Designing an antibody against HD_1515

This site on UPF0352 protein HD_1515, from Haemophilus ducreyi, poses a mixed chemical problem: a polar, lysine-bearing loop lies beside a largely hydrophobic helical surface.

Target: MAKQSKYQSKQFEQLSYDLITILEKHKAPVDLSIMALGNLVSNILLENIQTETQRMVLADTFSTALKNSLKAR

Starting antibody variable domains: VH: QVQLVQSGAEVKKPGASVKVSCKASGYTSTKYNINWMRQAPGQGLEWMGWISVYDGDTTYADKFQGRVTFTLDTSISTAYMELSRLRSDDTAVYYCARSPYDLGFLGFDYWGQGTLVTVSS VL: DVVMTQSPLSLPVTLGQPASISCRSSQSLGELNFFEALHWYLQKPGQSPQLLIYLIPNRASGVPDRFSGSGSGTDFTLKISRVEAEDVGVYYCMQNNYIPDTFGQGTKLEIK

Computed backbone of the complex, before any changes:
Amino acid sequence: MAKQSKYQSKQFEQLSYDLITILEKHKAPVDLSIMALGNLVSNILLENIQTETQRMVLADTFSTALKNSLKAR
Amino acid sequence: QVQLVQSGAEVKKPGASVKVSCKASGYTSTKYNINWMRQAPGQGLEWMGWISVYDGDTTYADKFQGRVTFTLDTSISTAYMELSRLRSDDTAVYYCARSPYDLGFLGFDYWGQGTLVTVSS
Amino acid sequence: DVVMTQSPLSLPVTLGQPASISCRSSQSLGELNFFEALHWYLQKPGQSPQLLIYLIPNRASGVPDRFSGSGSGTDFTLKISRVEAEDVGVYYCMQNNYIPDTFGQGTKLEIK
């Protein structure tokens, strides 16, 4: 009913909360957290995207999005 | 080569229904959603919703909720859009287009040729 | 619904000259979304729309590098560095960060 982002649903919010909770449960320092999340993104792309060309496009887009999120919005 | 081939033009009276087909070829259809758009004469594009070829799940734009139904016949790689209780302002070219199932944010890379539906009183 | 507003709606251009089309969204595409799912399509006369730019700034397969997309937040631009006769048609921006997916009104590019 509410007009929300496709990627800000209740499911997304719960998934995001669970991911944070897991990192906190393991008392994961920043470097471990970044390495684990980076490996997870890599594996998701390798498992679900057929061609290297498309994987590189998504990786570039991800990198750009990350950089933008680190700037003042 | 990827193709989406739609059924031919239709002329309908107000109050009737129309069912447009969209046959996919040249790719693994279960890895894609089929999106439906329409374009009234001289007007822009309007998204109507999509259907997942993987599991048949549907999403309809609120404007069309209750009047439109998307279905599949996976045995012939064909998606269908049925619009009921037609009005004259439903006169438009109707398009199907694919988007990747798991990557819905990538836009619509291949489109059908369009199907003109004319609703005349 | 997210309203996508294009300008200009009519764009007469001399062959070989640059062209620029603006697309503005009624709400930020990036504030609540990691990816800004902003795309550009060209509908040539008598044809179906074709994807030009997806998930800005990525060019679709086969699209010449004279086409480029840029922007963020609420403001997006499609540029054509040197307009050719084959570029004639109606250009649409589209967002699919929010349901329903929405298109701009279209910009008709013509050779004057």
């Amino acid at each position: 009913m509410a007009k929300q982002s496709k990627y800000q649903s209740k499911q997304f919010e719960q998934l995001s909360y669970d991911l944070i909770t897991i990192l906190e449960k393991h008392k994961a320092p920043v470097d471990l957290s970044i390495m684990a999340l980076g490996n997870l993104v890599s594996n998701i792309l390798l498992e679900n995207i057929q061609t290297e060309t498309q994987r590189m496009v998504l990786a570039d887009t991800f990198s750009t999005a990350l950089k933008n999120s680190l700037k003042a919005r | 080569q990827v193709q989406l081939v739609q059924s031919g033009a239709e002329v309908k009276k107000p109050g009737a229904s129309v069912k447009v087909s969209c046959k996919a070829s040249g790719y693994t259809s279960t890895k894609y959603n089929i999106n439906w758009m329409r374009q009234a004469p001289g007007q822009g594009l309007e998204w109507m919703g999509w259907i997942s070829v993987y599991d048949g799940d549907t999403t309809y734009a609120d404007k069309f909720q209750g009047r439109v139904t998307f279905t599949l016949d996976t045995s012939i790689s064909t998606a269908y859009m049925e619009l009921s209780r037609l009005r004259s302002d439903d006169t438009a070219v109707y398009y199907c287009a694919r988007s990747p199932y798991d990557l819905g944010f990538l836009g619509f890379d291949y489109w059908g040729q369009g199907t003109l539906v004319t609703v005349s009183s | 619904d997210v309203v996508m507003t294009q300008s200009p709606l009519s764009l007469p251009v001399t062959l070989g000259q640059p062209a620029s089309i603006s697309c503005r969204s009624s709400q930020s595409l990036g504030e609540l979304n990691f990816f800004e799912a902003l795309h550009w399509y060209l509908q040539k006369p008598g044809q179906s729309p074709q994807l030009l730019i997806y998930l800005i700034p990525n060019r679709a397969s086969g699209v010449p590098d004279r086409f480029s997309g840029s922007g963020s937040g609420t403001d997006f631009t499609l540029k054509i560095s040197r307009v050719e006769a084959e570029d004639v048609g109606v250009y649409y921006c589209m967002q699919n960060n929010y349901i329903p997916d929405t298109f701009g009104q279209g910009t008709k590019l013509e050779i004057k």

Numbering is sequential along each chain. Every structure and binding outcome here is computed, not measured. Each candidate is compared with its parent, the best design so far.

1. Problem: Heavy-chain Gly104 to Ile changes a residue grazing target Tyr7. Light-chain Phe35 to His and Asn97 to His change, respectively, a ring against target Thr61, Phe62 and Ala65 and a backbone partner of target Lys6. Is binding predicted to be stronger or weaker? Solution: Weaker, it seems. No reliable pose emerges, but histidine may be too polar for the helical patch.

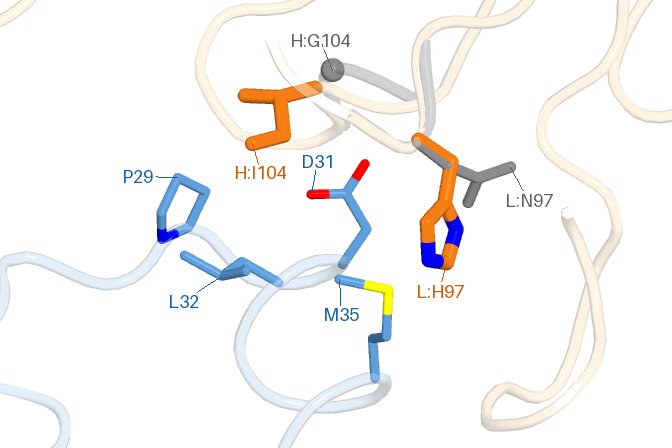
Heavy-chain Gly104 to Ile and light-chain Asn97 to His, parent overlaid on the new pose, with old side chains gray, new ones orange and target Pro29, Asp31, Leu32 and Met35 blue. Each close-up shows one of several predicted models, with close polar atoms joined by dashes; some don't hold up in repeat predictions, and the text doesn't count them.

2. Problem: Heavy-chain Lys31 brushes target Gln50, and heavy-chain Leu103 rests on target Ile49 and Leu58. Lys31 to Gln with Leu103 to Tyr would impair recognition: true? Solution: True, as predicted. The pose is uncertain, though tyrosine may be too bulky here.

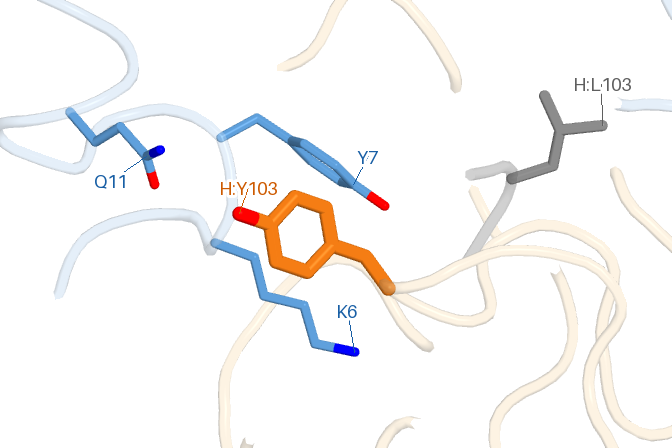
Heavy-chain Leu103 to Tyr, parent overlaid on the new pose, with target Lys6, Tyr7 and Gln11.

3. Problem: Heavy-chain Leu103 to Phe joins light-chain Leu32 to Glu, Asn33 to Ser and Glu36 to Asp. Leu32 contacts target Gln8, Asn33 hydrogen-bonds to target Ser5, and Glu36 has no steady partner. Is this a better binder? Solution: No, it is predicted to be poorer. Without a dependable pose, another oversized ring replacing Leu103 is only one suspect.

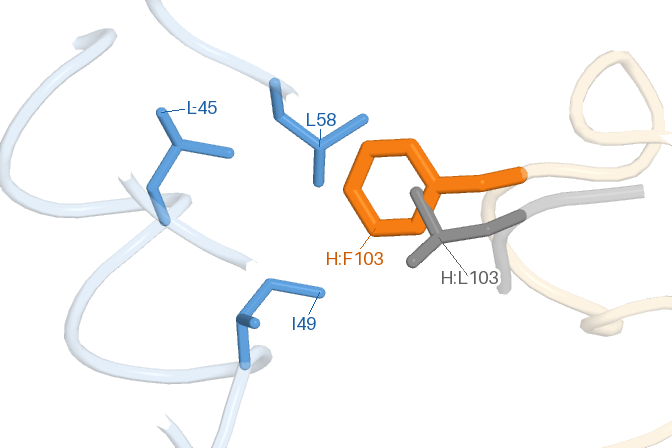
Heavy-chain Leu103 to Phe, with target Leu45, Ile49 and Leu58.

4. Problem: Light-chain Ala37 to Glu and Pro57 to Lys replace residues without steady contacts, while light-chain Asp101 to Phe replaces a salt-bridge partner of target Lys6. What happens to affinity? Solution: Predicted affinity rises, and this becomes the parent. Glu37 forms a salt bridge with target Lys6 and both hydrogen-bonds to and packs against Tyr7. Lys57 pairs with target Asp60, and Phe101 lies against target Lys6. Together, these probably outweigh the contacts lost elsewhere.

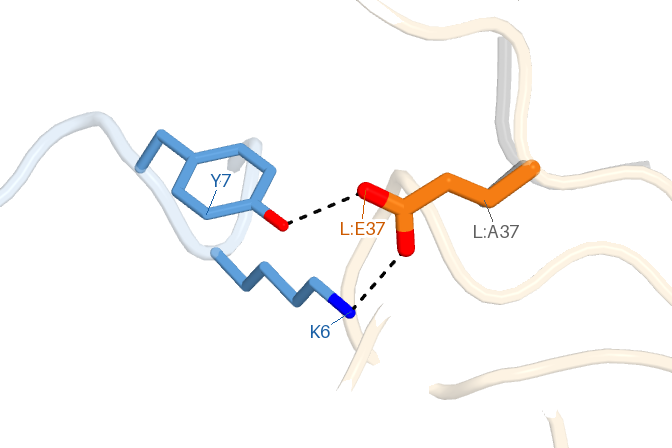
Light-chain Ala37 to Glu, with target Lys6 and Tyr7.

5. Problem: Heavy-chain Tyr54 to Arg and Gly104 to Ser accompany light-chain Tyr98 to Phe and Ile99 to Leu. Tyr54 lacks steady contacts, Gly104's backbone bonds to target Lys6, and the light-chain pair lines target Lys3 through Lys6. Does this candidate outperform the parent? Solution: Yes, slightly, in the prediction, and all four carry forward. Ser104 adds a hydrogen bond to target Lys6, a plausible cause since the other contacts are unchanged.

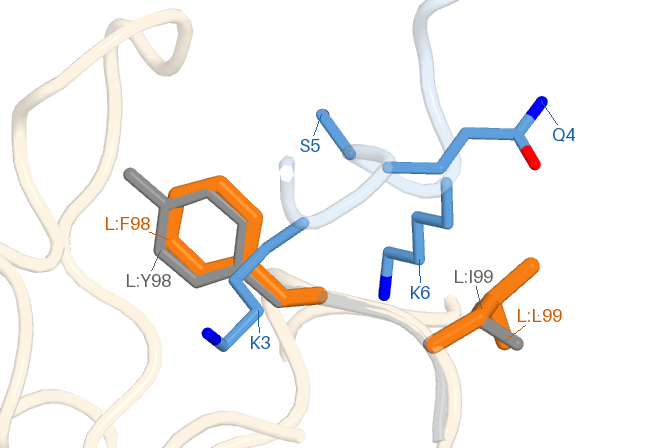
Light-chain Tyr98 to Phe and Ile99 to Leu, with target Lys3 through Lys6.

6. Problem: Heavy-chain Arg54 to Ser and Ser104 to Pro join light-chain Leu32 to Phe and Asn97 to Thr. Ser104 and Asn97 bond to target Lys6, Leu32 skims the target loop, and Arg54 has no steady partner. Is this bad news for binding? Solution: Yes, modelled binding worsens. The backbone bonds survive, but serine's extra bond disappears, as does heavy-chain Leu103's contact with target Ile49. Either loss could matter.

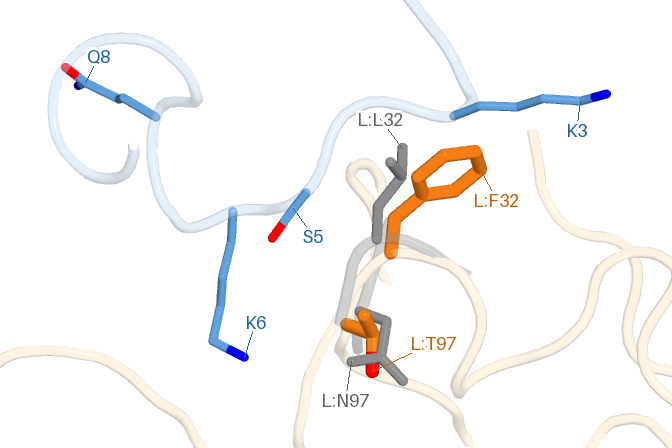
Light-chain Asn97 to Thr and Leu32 to Phe, with target Lys3, Ser5, Lys6 and Gln8.

7. Problem: Heavy-chain Asp57 has no steady contact, and light-chain Asn96 bonds through its backbone to target Lys6. Would Asp57 to Gly with Asn96 to Asp give a stronger or weaker candidate? Solution: Stronger, by prediction, making it the parent. No new contact explains this, although extra negative charge near the lysine may help.

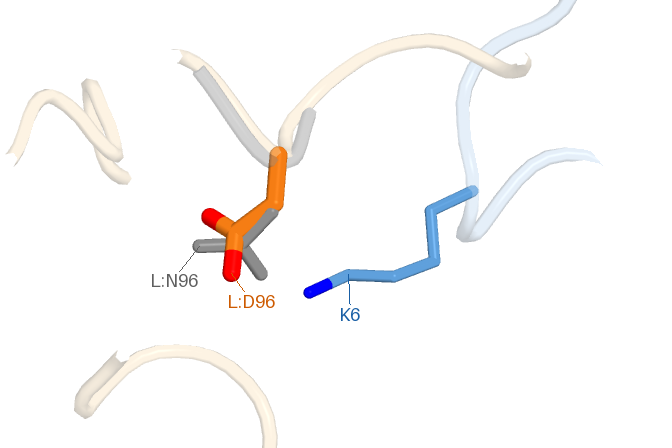
Light-chain Asn96 to Asp, with target Lys6.

8. Problem: Light-chain Leu32 grazes target Ser5 and Gln8, and light-chain Glu36 grazes target Asn68. Leu32 to Glu with Glu36 to Thr would impair recognition: true? Solution: True, predicted recognition suffers greatly. Glu32 gains a salt bridge to target Lys3, while Thr36 finds no partner. Light-chain Asn33 and Phe35 lose target Ser5 and Ala65 respectively, suggesting that their loop is disturbed.

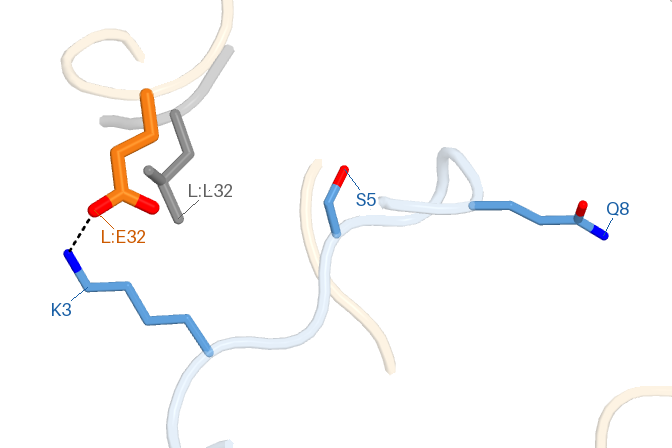
Light-chain Leu32 to Glu, with target Lys3, Ser5 and Gln8.

9. Problem: Light-chain Gln27 hydrogen-bonds to target Lys3, and light-chain Asn58 rests on target Val57. Does Gln27 to Ser with Asn58 to Glu make a better binder? Solution: No, the predictions are on par, so the parent stays. Both positions keep their packing, but the hydrogen bond goes and Glu58 sits near like-charged target Asp60. A new salt bridge from light-chain Glu31 to target Lys3 may compensate.

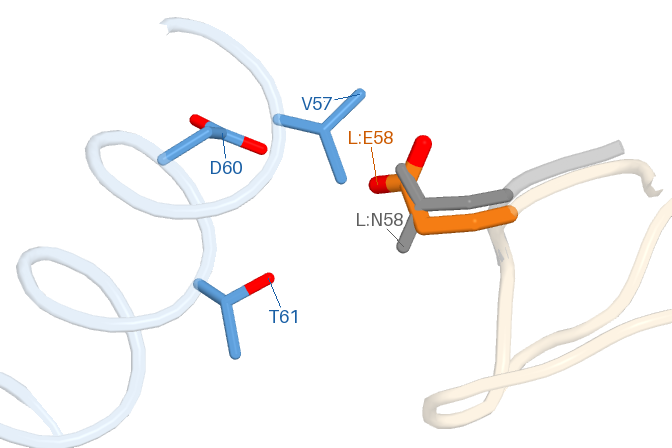
Light-chain Asn58 to Glu, with target Val57, Asp60 and Thr61.

10. Problem: Heavy-chain Val53 to Pro, Asp55 to Asn and Phe108 to Leu alter residues without steady contacts. Light-chain Glu37 to Thr alters a partner of target Lys6 and Tyr7. What do these substitutions do to affinity? Solution: They lower predicted affinity. None of the new residues holds the target, so losing glutamate's interactions is the likeliest cause.

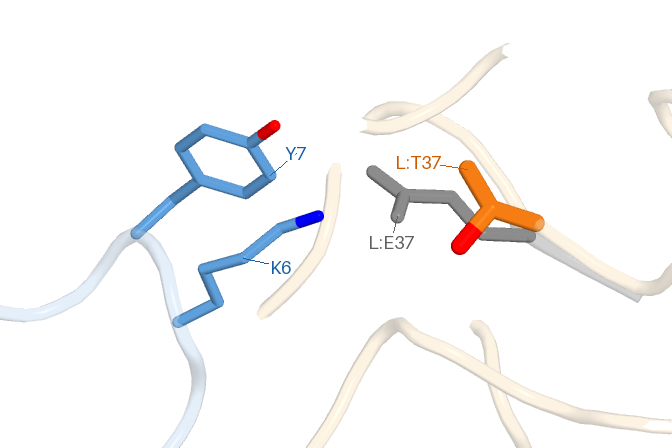
Light-chain Glu37 to Thr, with target Lys6 and Tyr7.

11. Problem: Heavy-chain Phe105 to Trp joins light-chain Asn33 to Thr, Glu37 to Tyr and Lys57 to His. In order, the old residues engage target Leu58, Ser5, Lys6 with Tyr7, and Asp60. Does this candidate outperform the parent? Solution: No, it is predicted to underperform badly. Its pose is unresolved, but removing two salt bridges plausibly contributes.

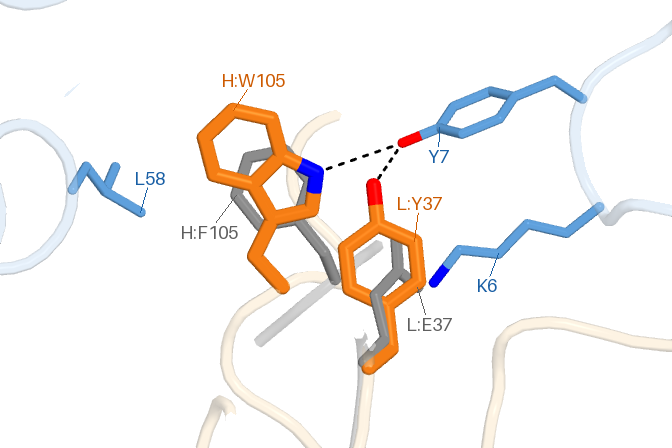
Light-chain Glu37 to Tyr and heavy-chain Phe105 to Trp, with target Lys6, Tyr7 and Leu58.

12. Problem: Light-chain Glu37 to Leu and Asp96 to Trp replace two partners of target Lys6. Is that bad news for binding? Solution: Yes, computed binding is far worse. Leu37 still packs against target Tyr7 but offers no polar bonds, and Trp96 loses the backbone bond. Packing alone apparently cannot replace these acids.

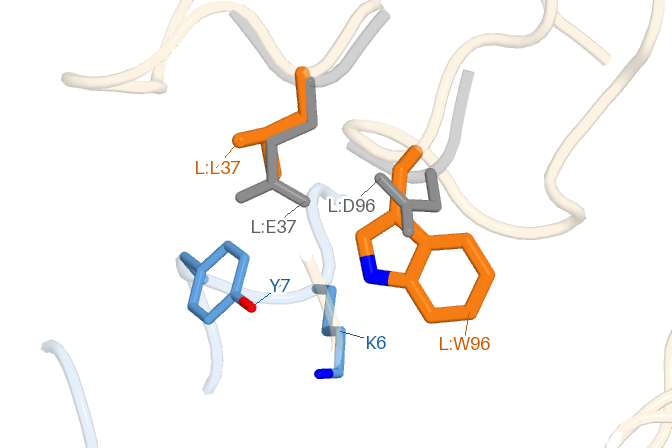
Light-chain Glu37 to Leu and Asp96 to Trp, with target Lys6 and Tyr7.

13. Problem: Light-chain Leu32 brushes target Ser5 and Gln8, while light-chain Glu37 holds target Lys6 and Tyr7. Would Leu32 to Ser with Glu37 to Lys be stronger or weaker? Solution: Far weaker, the prediction suggests. No trustworthy pose results, but the new lysine may repel target Lys6.

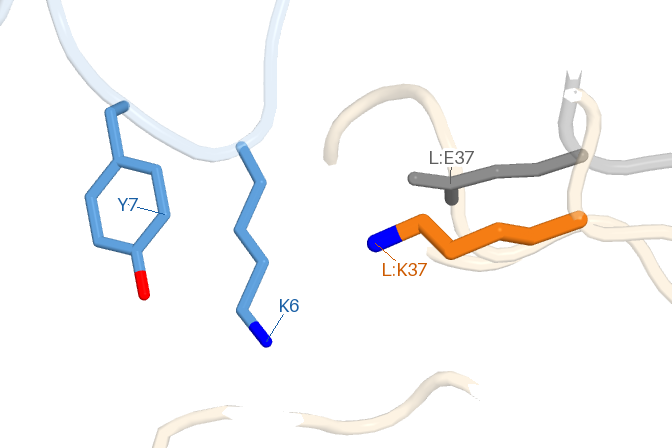
Light-chain Glu37 to Lys, with target Lys6 and Tyr7.

14. Problem: Heavy-chain Ser104 to Gly and light-chain Asp96 to Asn change partners of target Lys6. Light-chain Phe35 to Leu changes the ring against target Thr61, Phe62 and Ala65. Recognition would suffer: true? Solution: True, and severely in the model. Gly104 and Asn96 make backbone bonds to target Lys6, but Leu35 reaches only target Thr61. Reduced packing and the missing hydroxyl and charge may all contribute.

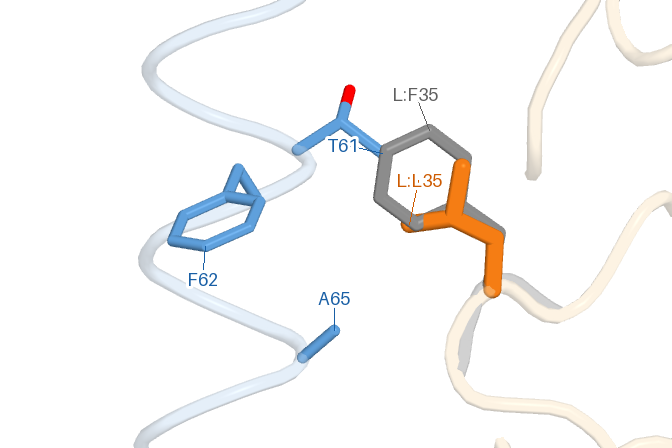
Light-chain Phe35 to Leu, with target Thr61, Phe62 and Ala65.

The best design is candidate 7, which also carries the substitutions of candidates 4 and 5. It is predicted to bind far better than the start, with moderate confidence in its interface.

Final sequence: VH: QVQLVQSGAEVKKPGASVKVSCKASGYTSTKYNINWMRQAPGQGLEWMGWISVRDGGTTYADKFQGRVTFTLDTSISTAYMELSRLRSDDTAVYYCARSPYDLSFLGFDYWGQGTLVTVSS VL: DVVMTQSPLSLPVTLGQPASISCRSSQSLGELNFFEELHWYLQKPGQSPQLLIYLIKNRASGVPDRFSGSGSGTDFTLKISRVEAEDVGVYYCMQDNFLPFTFGQGTKLEIK

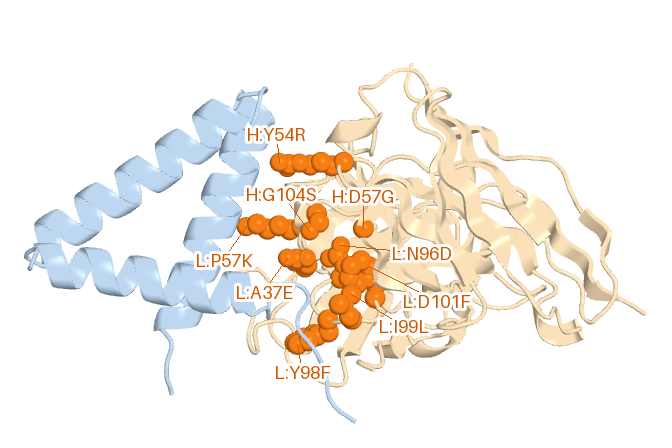
The final complex, with the target pale blue, the binder pale orange and changed side chains as orange spheres.

The predictions favor surrounding target Lys6 with acids, hydrogen bonds and packing: light-chain Glu37, which also engages target Tyr7, light-chain Asp96, Asn97, Leu99 and Phe101, and heavy-chain Ser104. Along the helical surface, they favor aromatic light-chain Phe34 and Phe35, hydrophobic heavy-chain Leu103 and Phe105, and positive light-chain Lys57 opposite target Asp60.

Because substitutions come in groups, individual contributions remain inferences. Still, the predictions argue against replacing light-chain Glu37 or Phe35, putting a ring at heavy-chain 103, or disturbing light-chain Leu32 and Asn33.